The most distinctive residue of this site was an aspartate at the head of an acidic stretch of strand, held by three basic antibody side chains at once. It belonged to the target, a PepSY propeptide and peptidase M4 protein from Pseudomonadota, possibly represented here by a single domain.

Target sequence: MAHNAKVTMAEARTIALKAHPGKITDEELEKENGGSGLRYSFDIRQGKVTHEVGVDAQSGKVLENKEEGPNPD

Starting antibody Fv: VH: QVQLQQSGPRLVRPSQTLSLTCAISGDSINSNFVKWSWIRQSPSRGLEWLGRTFYREDVTNKYAVSVESRITVNPDTSRNQFTLQLNSVTPEDTALYYCARLQTGVPPSGVFAYWGQGTLVTVSS VL: QSALTQPASVSGSPGQSITISCTGTSSDIGGRDFIHWYQQHPDKAPKVLLYEVNKRPSGVSSRFSGSKSGNTASLTISGLQAEDQADYHCQSLRSLGKPVFGGGTKLTVL

Predicted complex (target, then binder):
């Protein structure tokens, strides 16, 4: 793990689905400000609504859980 | 060794559908940590990401807003390939089209390290 | 059009150093470290030159280096050589799943 992550994608997926149950439609490893600076980002669909859930790759804390707009870019 | 081989027509008339195929060798279309993508390039727009197909339990697709109403990207598991369909084309869709593989979840993440050879598609009457 | 702004062209002489900028927002550049650079020679697909701001893949010369300050990422080519004449593209990974490219920079070696 060249990115110094302590949480795997599989572990982060479990954490994200616990924070927002639904169907994962996208997943990505990102380096961005906030938390440790390294996170797993998930799009999780629940009905017609999608949330973006961010899980810190070092601590496993949920950094973000927000509804995506109808046209996310 | 991953290789992406493109095929499809190079001349398309306005209002018709542009259709391209990307055949994958050395990897599987169902790989969990890759997003299979289409990118085009023109002098006026540079490189432009169009969309991708991604397998996570089911196939999920994501498209650029600029083409969202006209684009479909379809995986074909039995042939280990994926296609681009772009409907209702205009001369502004004239570009060099690439398929590419985006790796996610492991380093180097978020890069396109494998590209097809490119297909120059001209949209004209 | 492209969310990331690059100069359209840059030129330099053999042996010189040149820098190509890539400017975006804090959402595109300033708050992110997944900023990548591609080199593209005529009639070829782009090739990864740098990833994650400043990391070089195996086989890429140490003459290529990268940095980021504020909302601008920079590619520096030292000891410019004729084969460096190519197009250079920056890329960020904007919010989940949507790569964003700069407009590209044509480097001419004179």
């Amino acid at each position: 793990m060249a990115h110094n992550a302590k949480v795997t994608m599989a572990e982060a997926r479990t954490i994200a689905l616990k924070a927002h149950p639904g169907k994962i439609t996208d997943e990505e490893l990102e380096k961005e400000n906030g938390g440790s600076g390294l996170r797993y980002s998930f799009d999780i669909r629940q009905g017609k609504v999608t949330h973006e859930v961010g899980v810190d790759a070092q601590s496993g804390k949920v950094l973000e859980n927000k509804e995506e707009g109808p046209n996310p870019d | 060794q991953v290789q992406l081989q493109q095929s499809g027509p190079r001349l398309v008339r306005p209002s018709q559908t542009l259709s391209l195929t990307c055949a994958i060798s050395g990897d599987s279309i169902n790989s969990n940590f890759v997003k299979w993508s289409w990118i085009r390039q023109s002098p006026s727009r540079g490189l432009e990401w169009l969309g991708r197909t991604f397998y996570r339990e089911d196939v999920t697709n994501k498209y650029a807003v600029s083409v969202e109403s006209r684009i479909t990207v379809n995986p074909d598991t039995s042939r280990n390939q994926f296609t681009l369909q772009l409907n209702s084309v205009t001369p502004e869709d004239t570009a060099l089209y690439y398929c590419a593989r985006l790796q996610t979840g492991v380093p180097p993440s978020g890069v396109f390290a494998y590209w097809g050879q490119g297909t120059l598609v001209t949209v004209s009457s | 059009q492209s969310a990331l702004t690059q100069p359209a062209s840059v030129s330099g002489s053999p042996g010189q150093s040149i820098t190509i900028s890539c400017t975006g927002t804090s959402s595109d550049i300033g708050g992110r470290d997944f900023i990548h650079w591609y080199q593209q020679h005529p009639d070829k697909a782009p090739k990864v030159l740098l990833y994650e701001v400043n990391k070089r893949p195996s086989g890429v010369s140490s003459r290529f280096s990268g940095s980021k300050s504020g909302n601008t990422a920079s590619l520096t080519i030292s000891g410019l050589q004729a084969e460096d004449q190519a197009d250079y593209h920056c890329q960020s990974l904007r919010s989940l799943g949507k790569p964003v490219f700069g407009g590209g920079t044509k480097l001419t070696v004179l």

Numbering runs sequentially along each chain and follows no antibody scheme. Binder residues are marked HC (heavy chain) or LC (light chain), and unmarked residues are the target's.

That aspartate, D26, formed salt bridges with HC K35, HC R52 and HC K62. Farther along, LC CDR1 lay against L29 through N33. Each mutant was built on and compared with the incumbent, the best design so far. However plausible, all structures and binding effects here were computed, not measured.

## Mutant 1: HC D58L

HC D58L was expected to reduce affinity sharply. The CDR2 aspartate had rested against K23 and formed a salt bridge with it, which leucine cannot do. Losing that pair was a plausible cause, but the mutant could not be placed reliably on the target.

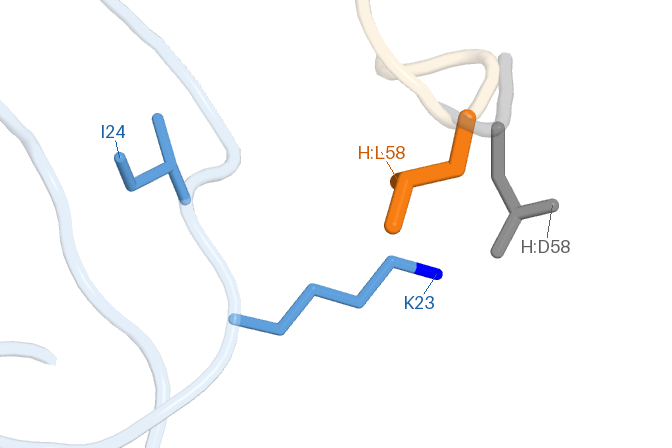
HC D58L is overlaid on the earlier pose near K23 and I24, with the old side chain gray, the new one orange and target residues blue. Throughout, dashed lines are the polar contacts of just the one model drawn; the text follows the consensus of the predictions, so the two can differ.

## Mutant 2: HC F54I, LC L96K

Together, HC F54I and LC L96K were expected to reduce affinity. The HC CDR2 ring had covered D26 and E27, while the LC CDR3 leucine had touched D43 and E52. Lysine might seem suited to those acids, but no dependable complex emerged, and neither change was tested alone.

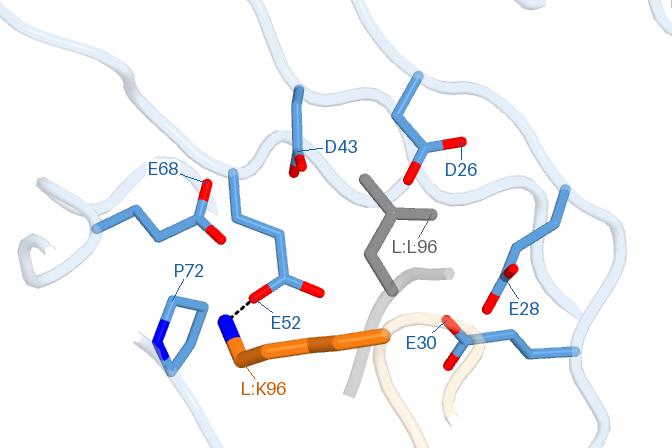
LC L96K is shown with target D26, E28, D43 and E52.

## Mutant 3: HC N32D, LC L96I

Pairing HC N32D with LC L96I was expected to enhance affinity greatly. In HC CDR1, an asparagine with no lasting contact became an aspartate that bridged to R13, albeit near the like-charged E27. The isoleucine left E52, kept D43 and spread across D26, E27, E28, S41 and F42, and the neighboring LC G97 backbone gained a hydrogen bond to E28.

The new charge pair, a snugger fit of the β-branched side chain, or both could have been responsible. This mutant became the incumbent.

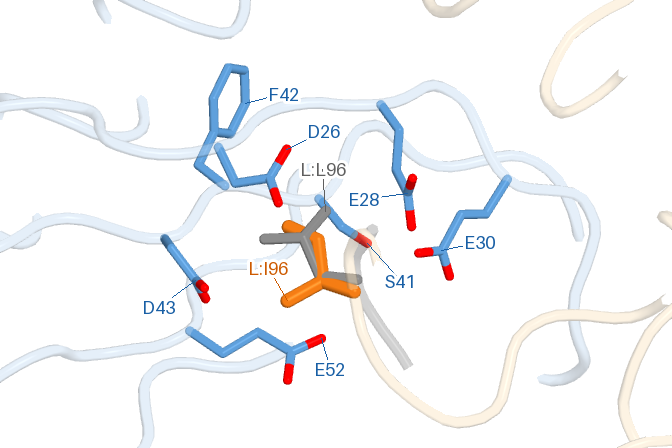
LC L96I is shown with target D26, E28, S41, F42 and D43.

## Mutant 4: LC G30P, LC G97A

LC G30P with LC G97A was expected to reduce affinity substantially. The first glycine, in CDR1, had only grazed N33, while the second, in CDR3, had made the backbone bond to E28. Both replacements restrict backbone angles and may have distorted the loops, though no trustworthy pose was available to check.

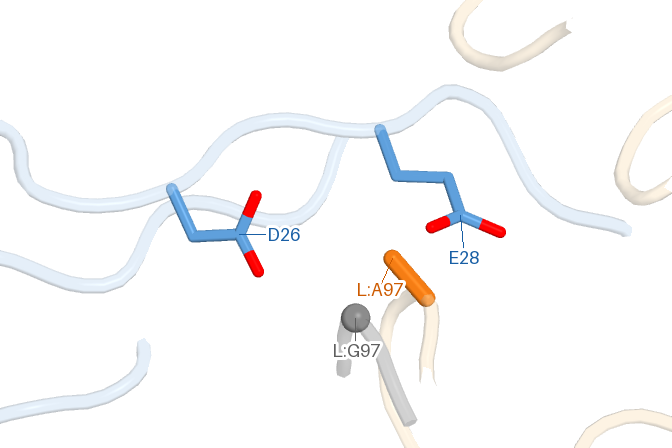
LC G97A appears beside target D26 and E28.

## Mutant 5: LC S95R, LC G97N

The CDR3 changes LC S95R and LC G97N were expected to reduce affinity markedly. Arginine, like the serine before it, made only glancing contacts. Asparagine kept the backbone bond to E28 and added hydrogen bonds to D26 and the E27 backbone. However, HC K35 lost its bridge to E28, and HC Y63 and HC V65 let go of N71. Those losses may have outweighed the new bonds.

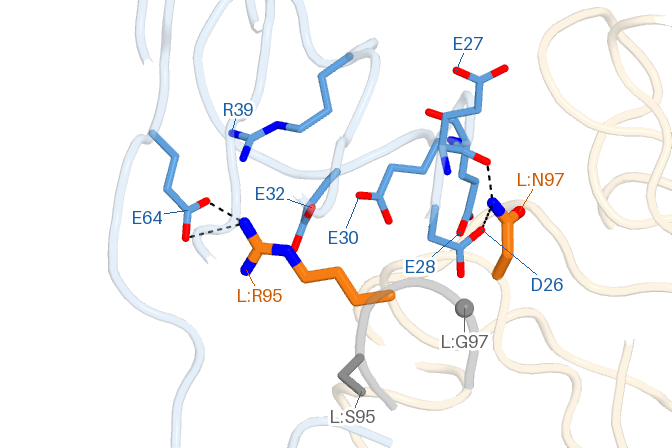
LC S95R and LC G97N are drawn with target D26, E27, E28, E32 and E64.

## Mutant 6: HC F54H, HC P108I

Combining HC F54H and HC P108I was expected to reduce affinity severely. The phenylalanine had lain across T25, D26 and E27, whereas the CDR3 proline had no persistent partner. The mutant's binding geometry was uncertain, so poorer packing by the polar histidine and an altered loop shape both remained possible.

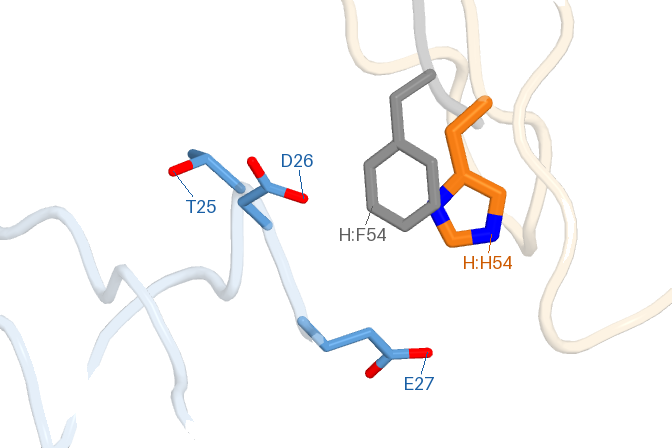
HC F54H appears with target T25, D26 and E27.

## Mutant 7: LC G31A, LC S95R

LC G31A plus LC S95R was expected to reduce affinity. This time the arginine formed salt bridges with E52 and E64, although it also approached the positive K66. The CDR1 alanine lost the glycine's backbone bond with N33, and HC Y63 and HC E68 lost their bonds to N71. The added bridges apparently did not compensate.

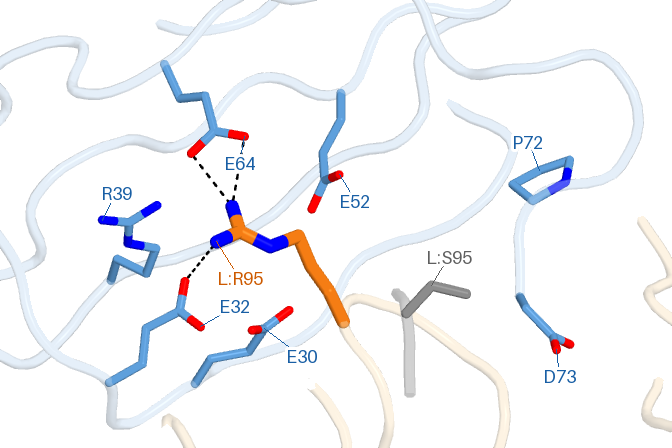
LC S95R is shown with target E52, E64, P72 and D73.

## Mutant 8: HC G105M

HC G105M was expected to leave affinity essentially unchanged. Where the CDR3 glycine had brushed M9 and L29, methionine settled against both and reached Y40. The cost of ordering a flexible side chain may have offset the extra packing, and the change was not kept.

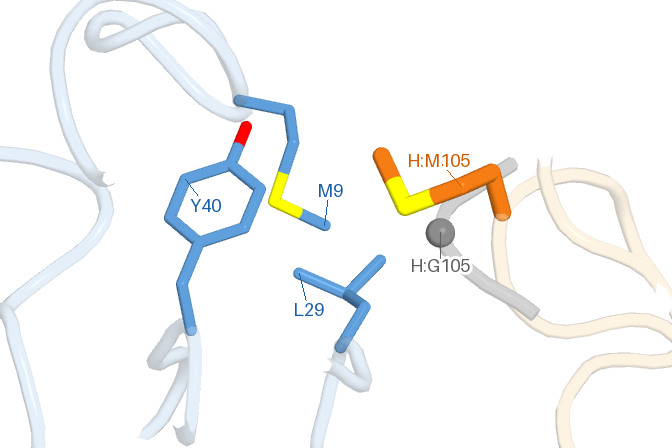
HC G105M is drawn with target M9, L29 and Y40.

## Mutant 9: HC K35Y

On its own, HC K35Y was expected to reduce affinity drastically. This CDR1 lysine had bridged D26 and E28 while hydrogen bonding to the E27 backbone. A bulky, neutral tyrosine cannot reproduce that arrangement, which probably explained why no convincing bound structure was found.

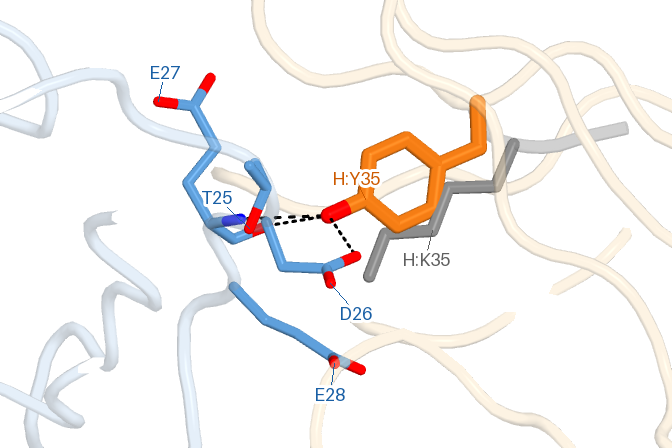
HC K35Y is shown with target T25 through E28.

## Mutant 10: LC F34Q

LC F34Q was expected to reduce affinity by a wide margin. The CDR1 ring had rested along L29, E30 and K31, but glutamine only skimmed M1 and K31. The nearby backbone bond between LC G31 and N33 also disappeared. Even charged residues have nonpolar stems, and these seemed to favor a broad aromatic partner.

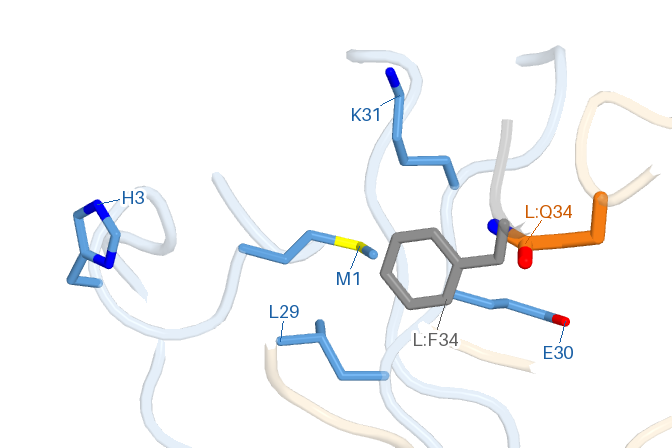
LC F34Q appears with target M1, L29, E30 and K31.

## Mutant 11: HC P108V

The single change HC P108V was expected to reduce affinity greatly. Proline had made no stable contact, and valine scarcely reached H3, so local contacts explained little. Elsewhere, HC T104 gained a backbone bond with L29 while framework contacts with N71 were lost. Proline may have mattered by shaping CDR3.

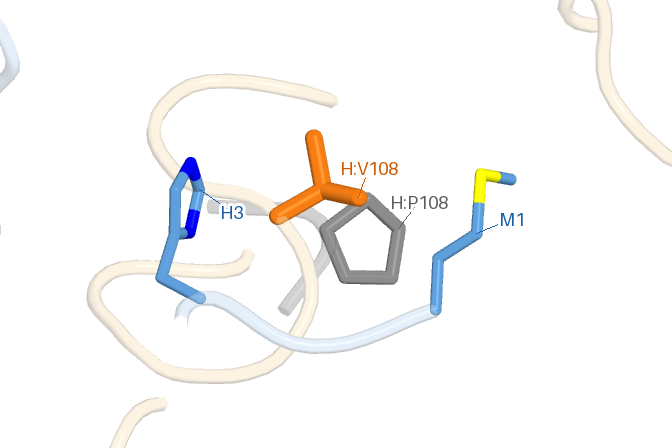
HC P108V is drawn with target M1 and H3.

## Mutant 12: HC P108W, LC G31Y

Introducing HC P108W and LC G31Y was expected to reduce affinity strongly. Tryptophan, like proline, found no regular partner, and tyrosine traded the glycine's backbone bond with N33 for a faint touch on E32. HC CDR3 did gain contacts with L29, but both large rings replaced residues that probably supported loop geometry.

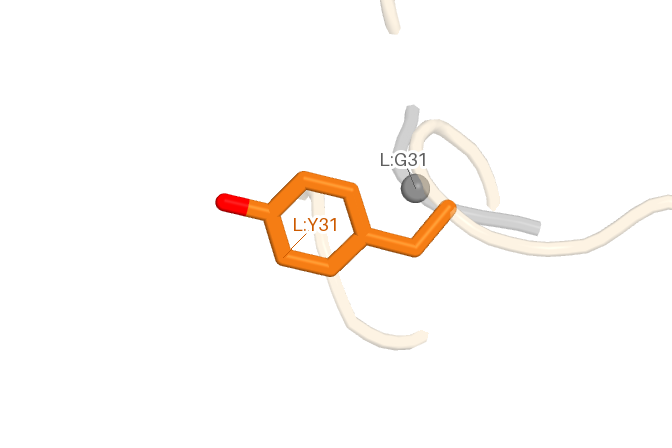
LC G31Y is shown with the old binder overlaid on the new pose and no target residue near enough to draw.

## Mutant 13: HC S109W, LC Y51W

HC S109W alongside LC Y51W was expected to reduce affinity steeply. The CDR3 serine's hydrogen bond to the L29 backbone gave way to a marginal contact, and the LC framework position still did not engage the target. The binder shifted, losing HC R52's bond to T25 and HC E68's hold on N71, perhaps to accommodate the added bulk.

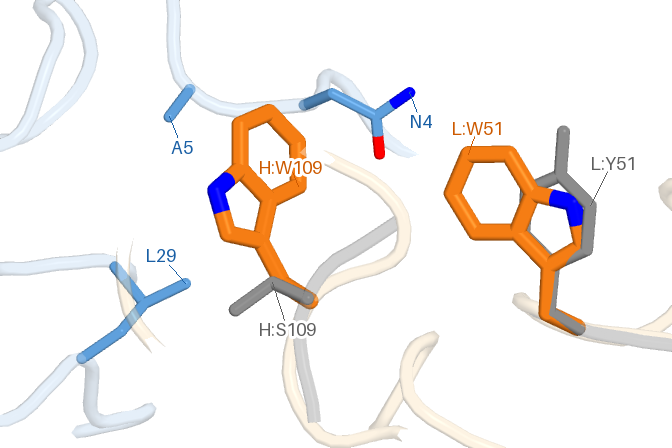
HC S109W and LC Y51W appear with target N4, A5 and L29, with the old binder overlaid on the new pose.

## Mutant 14: HC F54R, HC R56W

The CDR2 pair HC F54R and HC R56W was expected to reduce affinity heavily. It removed both the ring over T25 to E27 and an arginine that had bridged to E27 and touched R13 and I24. Without a reliable model of the complex, the two effects could not be separated.

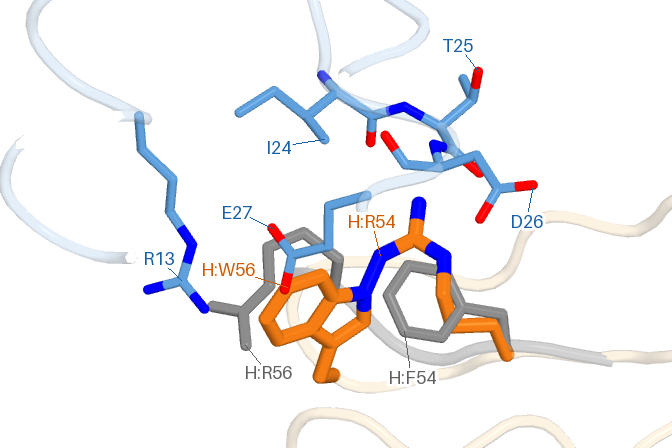
HC F54R and HC R56W are overlaid on the earlier pose near target R13 and I24 through E27.

## Mutant 15: HC R56V, HC G105V

HC R56V with HC G105V was expected to enhance affinity. The CDR2 valine kept the I24 contact and gave up the E27 bridge, but it also removed a positive charge from beside R13. The CDR3 valine leaned on M9, which glycine had hardly reached, while HC S109 lost its bond to L29.

Relief of repulsion and compact hydrophobic packing were both reasonable explanations. The two changes passed into the new incumbent.

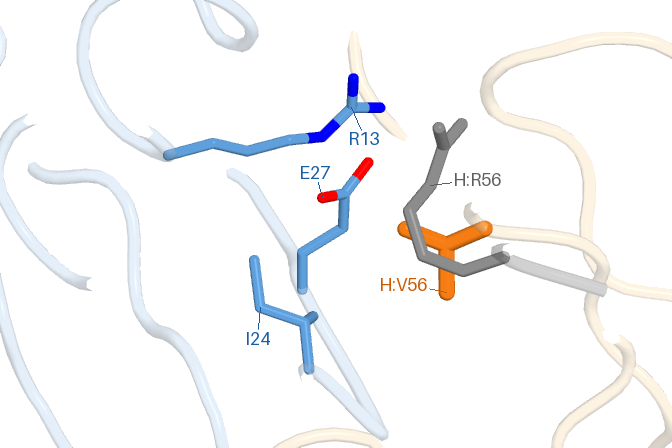
HC R56V is shown with target R13, I24 and E27.

## Mutant 16: LC S95W

LC S95W was expected to reduce affinity sharply. In the new incumbent, this serine hydrogen bonded to the P72 backbone. Tryptophan still touched P72 but bonded to target E68 instead, and LC R94 lost contact with D73. A small polar residue seemed to fit the target's tail better.

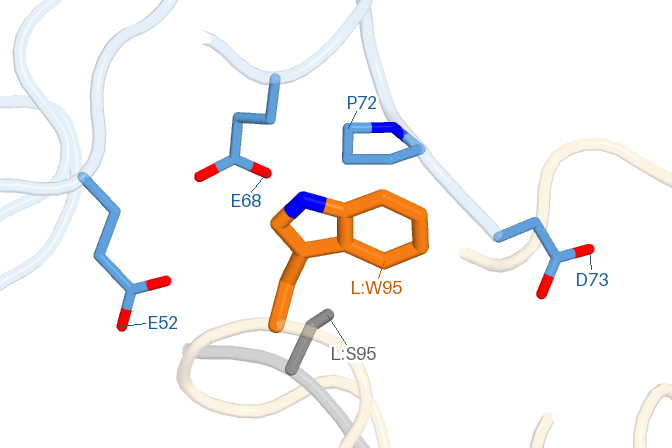
LC S95W appears with target E68, P72 and D73.

## Mutant 17: HC S109R, LC F34P

Making HC S109R and LC F34P together was expected to reduce affinity severely. The serine had only skirted H3 and L29, but the phenylalanine had still covered L29 through K31. No credible pose resulted. Losing the ring was a likely contributor, given LC F34Q, though the arginine could also have hurt.

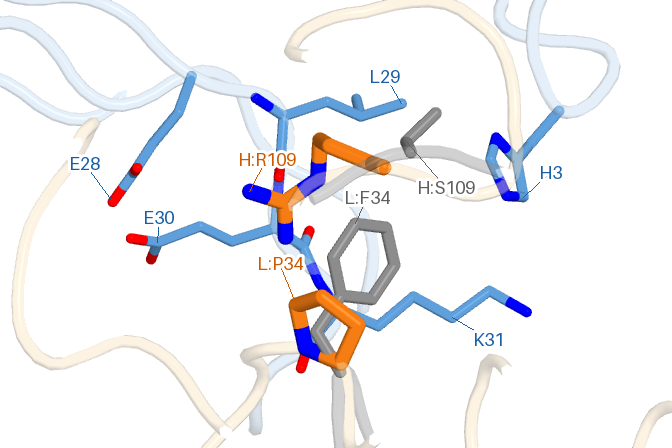
HC S109R and LC F34P are overlaid on the earlier pose near target H3, L29, E30 and K31.

## Mutant 18: LC L93R

LC L93R was expected to enhance affinity. The CDR3 leucine had sat against E30 without answering its charge. Arginine preserved that packing and added salt bridges to E28 and E30, while LC S95 gained hydrogen bonds to the D73 backbone. A long stem ending in a positive charge apparently suited this acidic patch, and the change was kept.

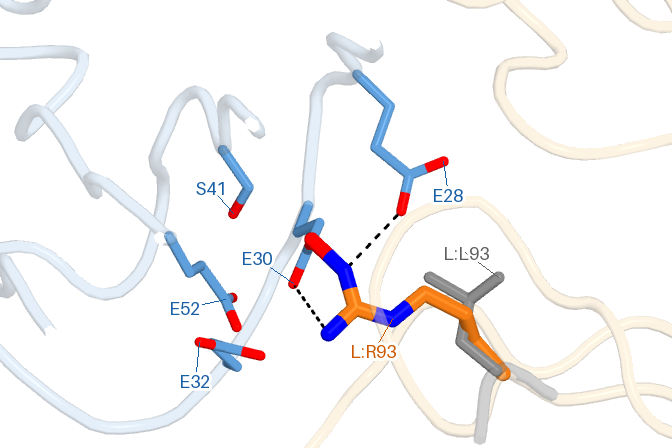
LC L93R is drawn with target E28, E30 and E32.

## What the predictions favored

Mutant 18 was the best design overall, carrying HC N32D, HC R56V, HC G105V, LC L93R and LC L96I. Its complex was modelled with confidence, and together these changes were expected to enhance affinity greatly over the start.

Final design: VH: QVQLQQSGPRLVRPSQTLSLTCAISGDSINSDFVKWSWIRQSPSRGLEWLGRTFYVEDVTNKYAVSVESRITVNPDTSRNQFTLQLNSVTPEDTALYYCARLQTVVPPSGVFAYWGQGTLVTVSS VL: QSALTQPASVSGSPGQSITISCTGTSSDIGGRDFIHWYQQHPDKAPKVLLYEVNKRPSGVSSRFSGSKSGNTASLTISGLQAEDQADYHCQSRRSIGKPVFGGGTKLTVL

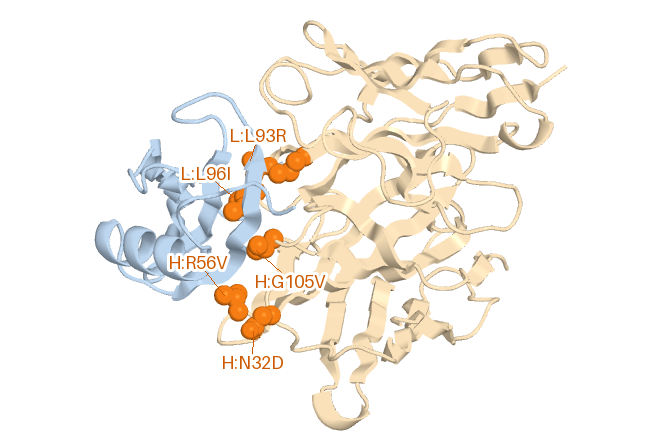
The final complex shows the target in pale blue and the binder in pale orange, with side chains that differ from the start as orange spheres.

The predictions favored well-placed positive charge along the acidic strand: HC K35, HC R52 and HC K62 around D26, LC R93 at E28 and E30, and LC R32 at E30 and E32. They also favored aromatic cover from LC F34 and probably HC F54, although the latter was only changed in pairs.

Compact, branched side chains were preferred at LC I96 against S41 to D43, HC V56 against I24 and HC V105 against M9, with the caveat that each arrived with another change. Acids at HC D32 and HC D58 also stayed, though their salt bridges were not evident in the final model.

The models argued for preserving the hydrogen bonds of the small LC G31, LC S95 and LC G97, the proline at HC P108, and the HC framework's hold on N71. They argued against adding bulk at those loop positions, removing the charge of HC K35 or HC D58, and gaining new contacts at the expense of the network around D26 and E28.